The target was a DUF1722 domain-containing protein from Salinicoccus, and the binder was a 69-residue minibinder.

Target sequence: MKERGRMEQLWAHEKYRVMFHSQKHYNEIREVLKGAASYETVERLIMEAIKVSPTKGSMMNAIDHMWGYFRNCSDEDEKAEYRRLKEHLLEGEVEAEALLYFLAVLSKKYHEQYLLNSSIMESYI

Starting binder sequence: MASKKDKATKKDLNELGRILRRDNFEGFKAFMEERGLEADRKLFIDTQDLSDEQIEEWFRKRGLVREDQ

Backbone model:
């Protein structure tokens, strides 16, 4: 049976969208994945998570995790731009979309296929 | 008395970070087993919560870090 592989692909596709919406559901799914999880259970929890309105905290947490893909390969201008956008998000001067677009640009530049295949990136690629 | 093969360099720990971020359990398992550590899904997921600094410290506390020259 290939259910585990299908479930892992589903999670890889959705995990940053889940994290963006709900840390609680993100943590719950990760606990489920430690054991014998069913595809249907993971799918249900994902659908519940995306109905939760994101908070500034959950948005920032997801964005910081995705930034981790670029911390070692980005140049100083890109690091400075990330810091500027993050500060402006925290101050309410930009929306999370600005950071997601920036991360999508970096994903394309650095060929980060894992993020390019993530559902959270679909509107920006 | 440390085995050179069992220790991780900074380059190795950077690769582990990439393995963890990309949900590569088979890569994680290989990385850990190469260094004499058992790895299961629970440890993998728990390790994914750690920062790069926390991962390095985890290895350092176990004598599994080789300093770069």
């Amino acid at each position: 049976m290939k259910e585990r592989g299908r479930m892992e692909q589903l999670w890889a596709h959705e995990k940053y969208r889940v994290m963006f919406h709900s840390q609680k559901h993100y943590n719950e799914i990760r606990e489920v994945l430690k054991g014998a999880a069913s595809y249907e259970t993971v799918e249900r929890l994902i659908m519940e998570a995306i109905k939760v309105s994101p908070t500034k905290g959950s948005m920032m947490n997801a964005i910081d995790h995705m930034w981790g893909y670029f911390r070692n390969c980005s140049d100083e201008d890109e690091k400075a731009e990330y810091r500027r956008l993050k500060e402006h998000l925290l101050e309410g001067e930009v929306e999370a979309e600005a950071l997601l677009y920036f991360l999508a640009v970096l994903s394309k530049k650095y060929h980060e296929q894992y993020l390019l295949n993530s559902s959270i990136m679909e509107s920006y690629i | 008395m440390a085995s050179k093969k069992d220790k991780a360099t900074k380059k190795d720990l950077n690769e582990l970070g990439r393995i963890l971020r990309r949900d590569n359990f088979e890569g994680f398992k290989a990385f850990m087993e190469e260094r004499g550590l058992e790895a299961d899904r629970k440890l993998f997921i728990d390790t994914q919560d750690l920062s790069d600094e926390q991962i390095e410290e985890w290895f350092r506390k176990r004598g599994l870090v080789r300093e770069d020259q």

The site on the target was mostly helical. It combined basic residues (R4, K15, R30, K34), acidic residues (E8, E31 and, in a loop, E112) and aromatic or aliphatic ones, including W11, Y26, L33, Y69 and Y114. All structures and binding effects described here were computed, and none was measured. Each step mutated the incumbent, meaning the best design up to that point.

## Step 1: R21E and D49W

Binder R21, in helix 2, lay against target G68 and Y69, made backbone hydrogen bonds to K15 and Y69, and sat near the like-charged R71. Binder D49, in a loop, formed a salt bridge with target R30. Summary for R21E with D49W: a predicted setback. The variant could not be placed reliably on the target and was dropped. Lost arginine packing or a lost salt bridge could have been responsible, but the pair did not separate them.

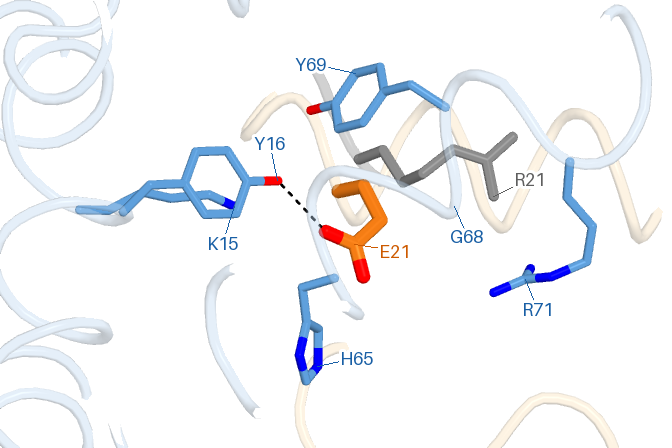
R21E with target K15, Y16, H65, G68, Y69 and R71, showing the old side chain in gray, the new one in orange and target residues in blue. Dashes in these pictures mark polar contacts in a single prediction; the text follows the consensus of the predictions, so the two can differ.

## Step 2: D46N

Binder D46, in helix 4, paired with target K34 while lying close to the acidic E31. Compared with the incumbent, D46N produced about equivalent predicted binding, and the starting design stayed. N46 hydrogen-bonded to target K34, and binder R22 gained contact with target Y69. Relief of the repulsion from E31 may have offset the loss of the salt bridge.

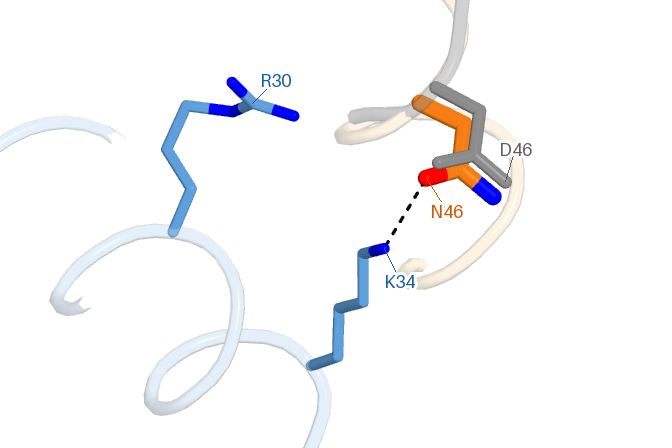
D46N beside target R30 and K34.

## Step 3: R22M

Binder R22, in helix 2, formed a salt bridge with target E112 and rested on Y114. Placed in the incumbent, R22M shifted computed binding unfavorably and was not kept. No dependable bound arrangement emerged. Methionine is long and flexible but uncharged, so the missing attraction to E112 was a likely cause.

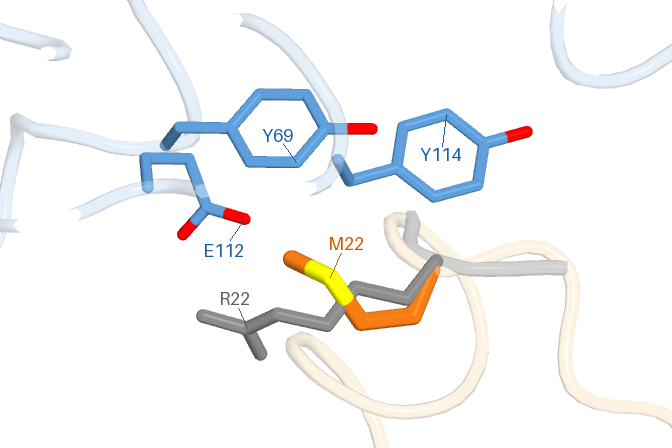
R22M laid onto the earlier design's pose, with target Y69, E112 and Y114.

## Step 4: R21V

This step changed only binder R21, the helix 2 residue lying across target G68 and Y69. Summary for R21V: a computed setback, leaving the incumbent unchanged. The variant's position on the target was uncertain. Valine removed the like charge near target R71, but its short, branched side chain probably could not cover the same surface, and it generally suits helices less well.

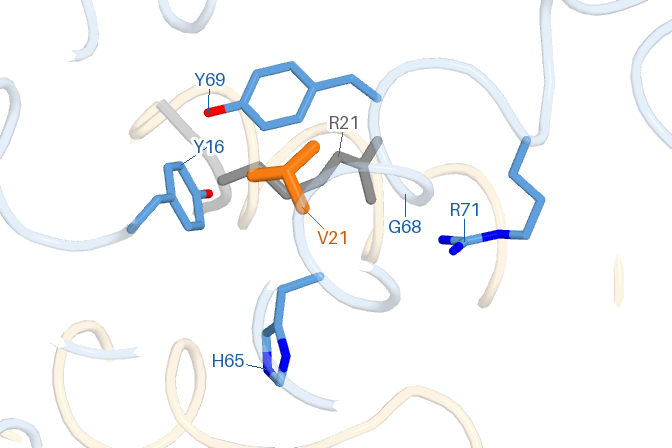
R21V with target Y16, H65, G68, Y69 and R71.

## Step 5: R22Q and K42E

Binder R22 engaged target E112 and Y114, while binder K42, in helix 4, leaned on target K34. Against the incumbent, R22Q with K42E produced looser predicted binding, and both were discarded. The modelled complex was too uncertain to read contacts from. Glutamine, like methionine, could not supply a salt bridge to E112, which may have mattered, though the share due to K42E was unknown.

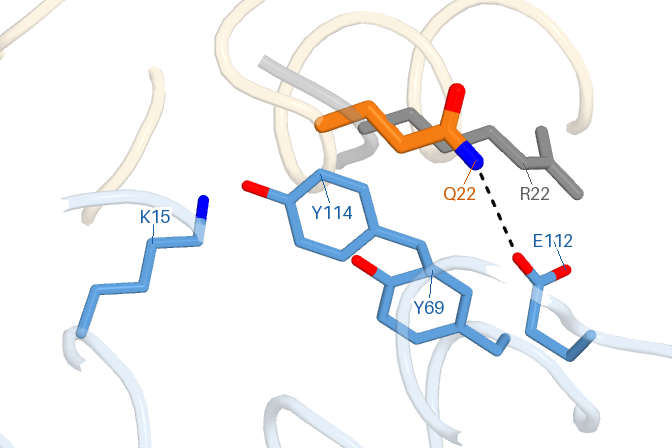
R22Q with target K15, Y69, E112 and Y114.

## Step 6: I45F

Binder I45, in helix 4, nestled against target R30, L33 and K34 and made a backbone hydrogen bond to R30. In the incumbent, I45F shifted predicted binding favorably and was carried forward. F45 kept the hydrogen bond and the packing against L33 and K34, but not that against R30. Elsewhere, binder R22 and D49 gained contact with target Y69 and Y26 respectively, while binder K42 left target K34. The local contacts did not explain the gain, which may have come from a small resettling of the binder.

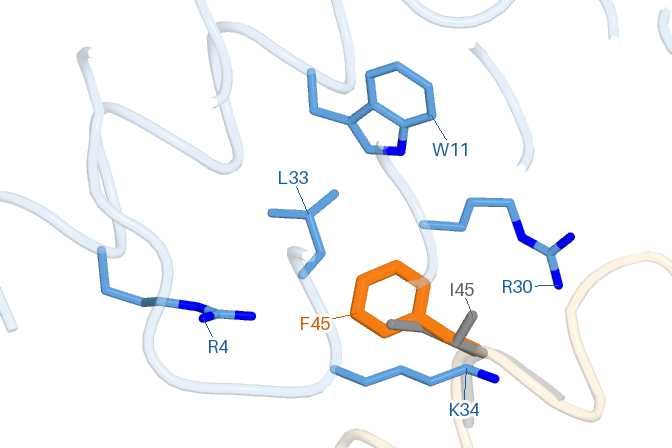
I45F among target R4, W11, R30, L33 and K34.

## Step 7: D23L and D46W

Binder D23, in a loop, sat against target K15 and Y114, with a salt bridge to the first and a hydrogen bond to the second. Binder D46 still paired with target K34. Summary for D23L with D46W: a large predicted setback. The variant had no trustworthy placement and was dropped. Replacing the acidic partners of both lysines with hydrophobic groups was plausibly costly, but neither mutation could be blamed alone.

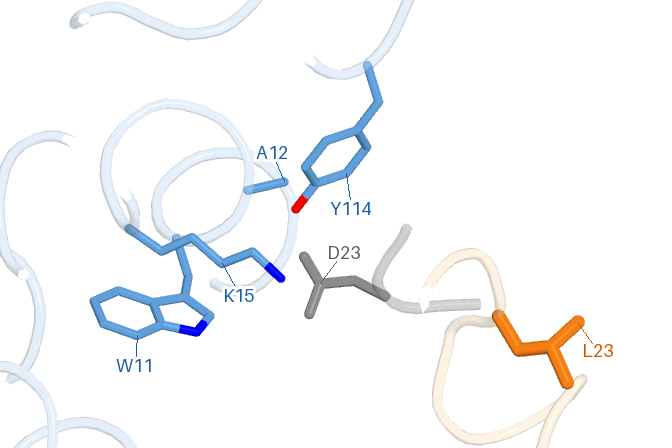
D23L laid onto the earlier design's pose, with target W11, A12, K15 and Y114.

## Step 8: D23Q

Binder D23, the loop partner of target K15 and Y114, was next changed by itself. Compared with the incumbent, D23Q produced tighter computed binding and joined I45F. Q23 hydrogen-bonded to the backbone of target E8 and lay against A12 and K15. The longer, neutral side chain apparently reached the target helix well enough to outweigh the lost salt bridge.

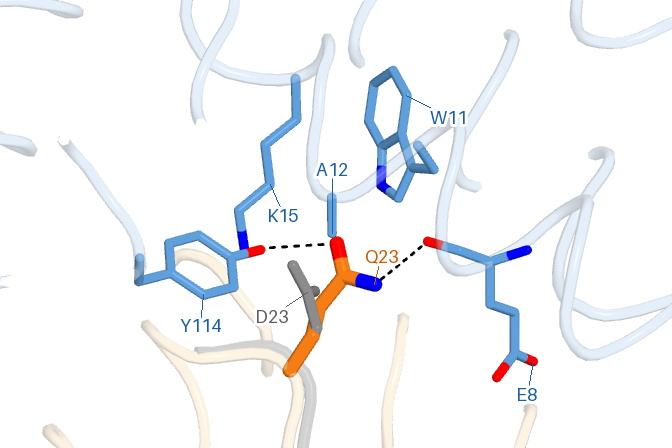
D23Q with target E8, W11, A12, K15 and Y114.

## Step 9: D49N

By now binder D49 touched target Y26 and made a backbone hydrogen bond to H65, in addition to its salt bridge with R30. Placed in the incumbent, D49N shifted predicted binding very unfavorably and was rejected. No reliable complex was obtained. Since asparagine nearly matches aspartate in size, the result suggested that the negative charge facing R30 was important.

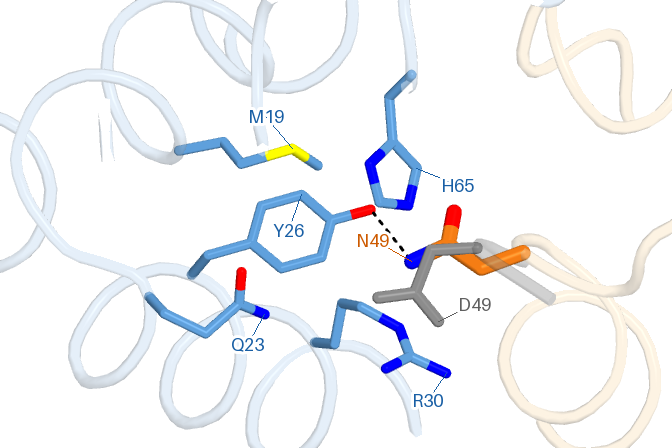
D49N with the target's M19, Q23, Y26, R30 and H65.

## Step 10: Q23E

Binder Q23 contacted target A12 and K15 and the backbone of E8. Summary for Q23E: a large computed setback, so glutamine stayed. The binding geometry was left unresolved. Glutamate has glutamine's reach but cannot donate a hydrogen bond to a backbone carbonyl. It may also have carried its charge closer to target E8 than the shorter, tolerated aspartate had.

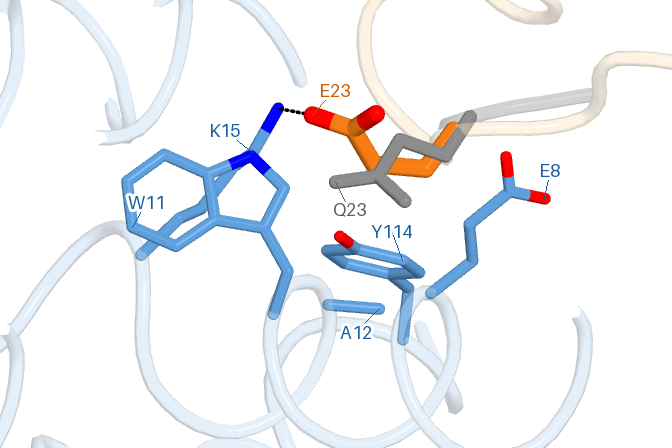
Binder Q23E with target E8, W11, A12, K15 and Y114.

## Step 11: F45L and Q48D

In the current model, binder F45 touched target E8, R30, L33 and K34, and binder Q48, in a loop, hydrogen-bonded to target W11. Relative to the incumbent, F45L with Q48D produced tighter predicted binding, and both were adopted. L45 retained the backbone hydrogen bond to R30 and the packing against L33 and K34. D48 exchanged the W11 bond for a salt bridge with R30, and binder R22 lost contact with target Y69. Added negative charge at R30 was a plausible benefit, but leucine's fit could equally have contributed.

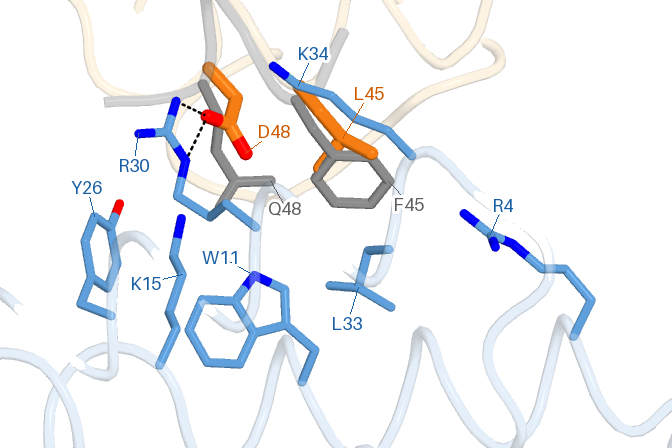
F45L and Q48D with target R4, W11, K15, Y26, R30, L33 and K34.

## Step 12: D48E

This mutation lengthened binder D48, the new salt-bridge partner of target R30. In the incumbent, D48E shifted modelled binding unfavorably, and aspartate was retained. E48 paired with target K15 instead, hydrogen-bonded to Y26 and merely lay against R30, while binder R22 regained target Y69. The extra methylene seemed to steer the charge away from R30, a loss the new contacts apparently did not repay.

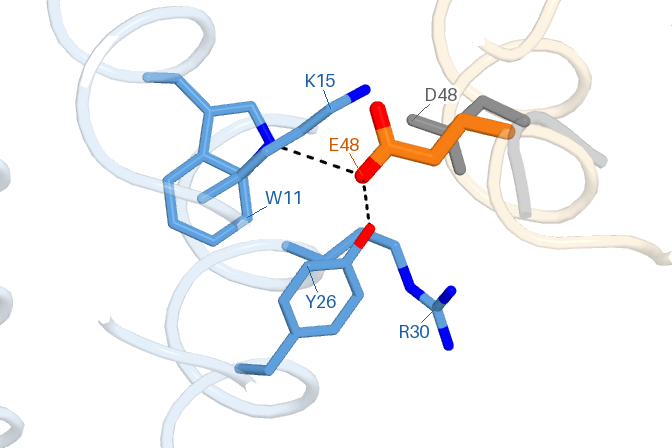
D48E with target W11, K15, Y26 and R30.

## Step 13: N14Q

Binder N14, in helix 2, hydrogen-bonded to target N72. Summary for N14Q: a predicted improvement, giving a new incumbent. Q14 only grazed N72, so the contacts offered no explanation. Glutamine's greater preference for helices was one possible reason.

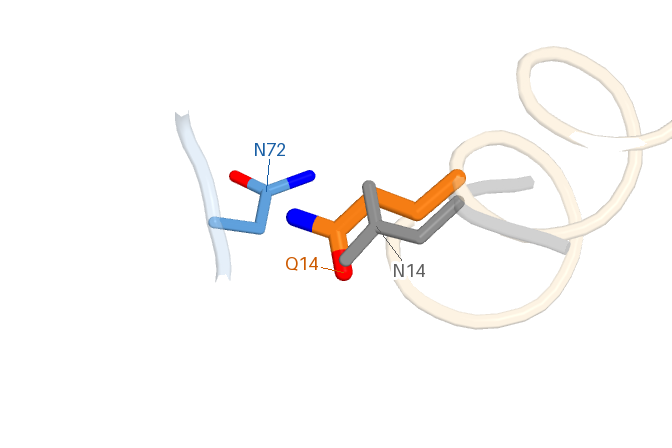
N14Q beside target N72.

## Step 14: D46G

Binder D46 still formed its salt bridge with target K34, close to E31. Compared with the incumbent, D46G produced looser computed binding and was set aside. G46 made only glancing contact with target R30 and K34. Because asparagine had been tolerated, the cost probably came less from losing the charge than from losing a polar partner for K34, or from glycine loosening helix 4.

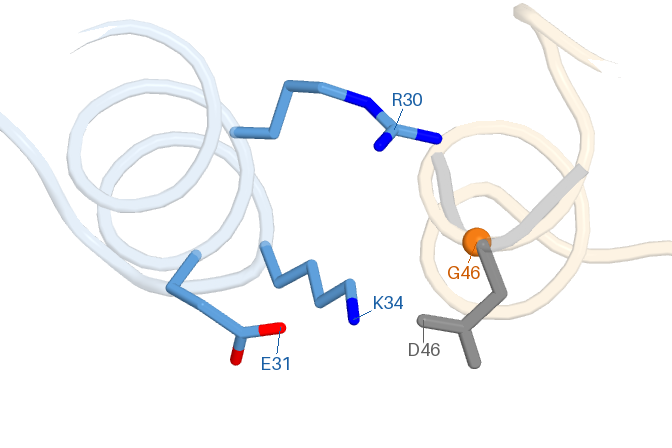
D46G with target R30, E31 and K34.

## Step 15: R22D and D48N

Binder R22 paired with target E112 and rested on Y114, and binder D48 paired with target R30. Placed together in the incumbent, R22D and D48N shifted predicted binding very unfavorably, and neither was kept. The variant found no well-defined position. The first mutation would set an acid opposite E112 and the second would neutralize a partner of R30, so either or both could have caused the drop.

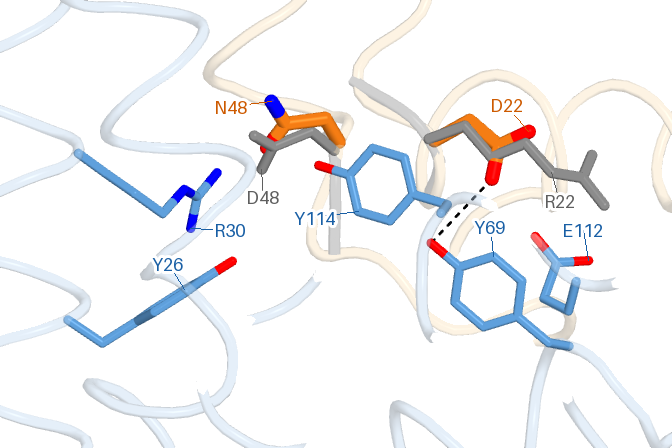
R22D and D48N with target Y26, R30, Y69, E112 and Y114.

## Step 16: R21A

Binder R21 still covered target G68 and Y69, with backbone hydrogen bonds to K15 and Y69. Summary for R21A: a predicted setback, so arginine remained. A21 preserved those bonds and the Y69 packing but no longer reached G68, and binder D49 gained a hydrogen bond to target Y26. In line with the valine and glutamate variants, this suggested that arginine's long side chain contributed beyond what the backbone supplied.

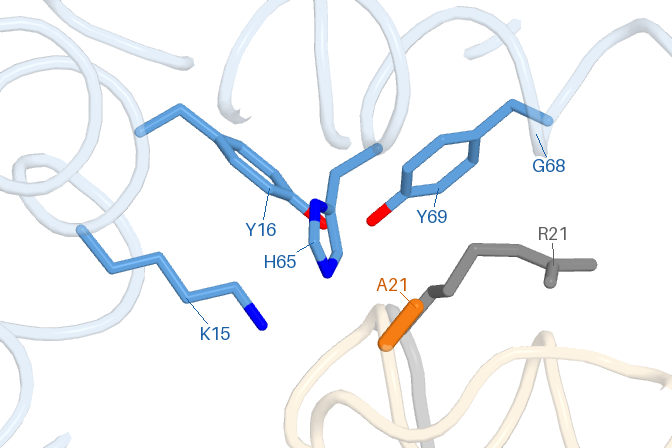
R21A with target K15, Y16, H65, G68 and Y69.

## The resulting design

The best design overall was the incumbent from step 13, which differed from the start by N14Q, D23Q, I45L and Q48D. Its predicted binding was far better than the starting design's, and its interface was modelled with confidence.

Final binder sequence: MASKKDKATKKDLQELGRILRRQNFEGFKAFMEERGLEADRKLFLDTDDLSDEQIEEWFRKRGLVREDQ

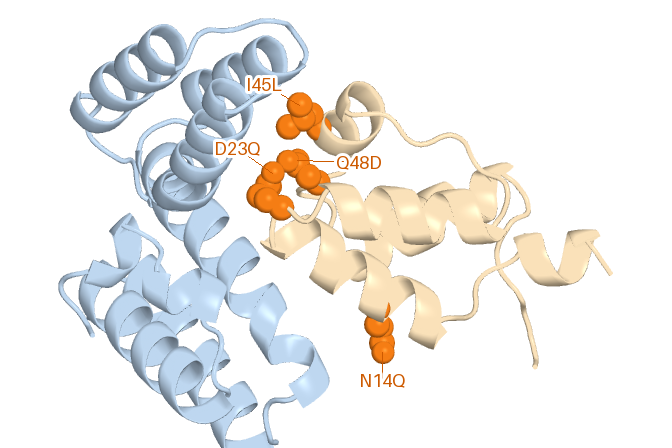
The whole final complex, with the target in pale blue, the binder in pale orange and the side chains that differ from the start as orange spheres.

In helix 2 and the loop after it, the predictions favored a long arginine at binder position 21 over target G68 and Y69, and another at 22 to meet target E112 and Y114. They favored neutral glutamine at 23, which in the final model lay against target A12, K15 and Y114 and hydrogen-bonded to K15. Glutamine was also preferred at 14, despite making little contact.

In helix 4 and the following loop, they favored a hydrophobic residue at binder position 45 against target L33 and K34, aspartate or asparagine at 46 for target K34, and short acidic side chains at 48 and 49 around target R30.

The changes to avoid, according to the predictions, were shortening binder residue 21, removing the positive charge at 22, and introducing glutamate at 23 or 48, glycine at 46 or a neutral amide at 49.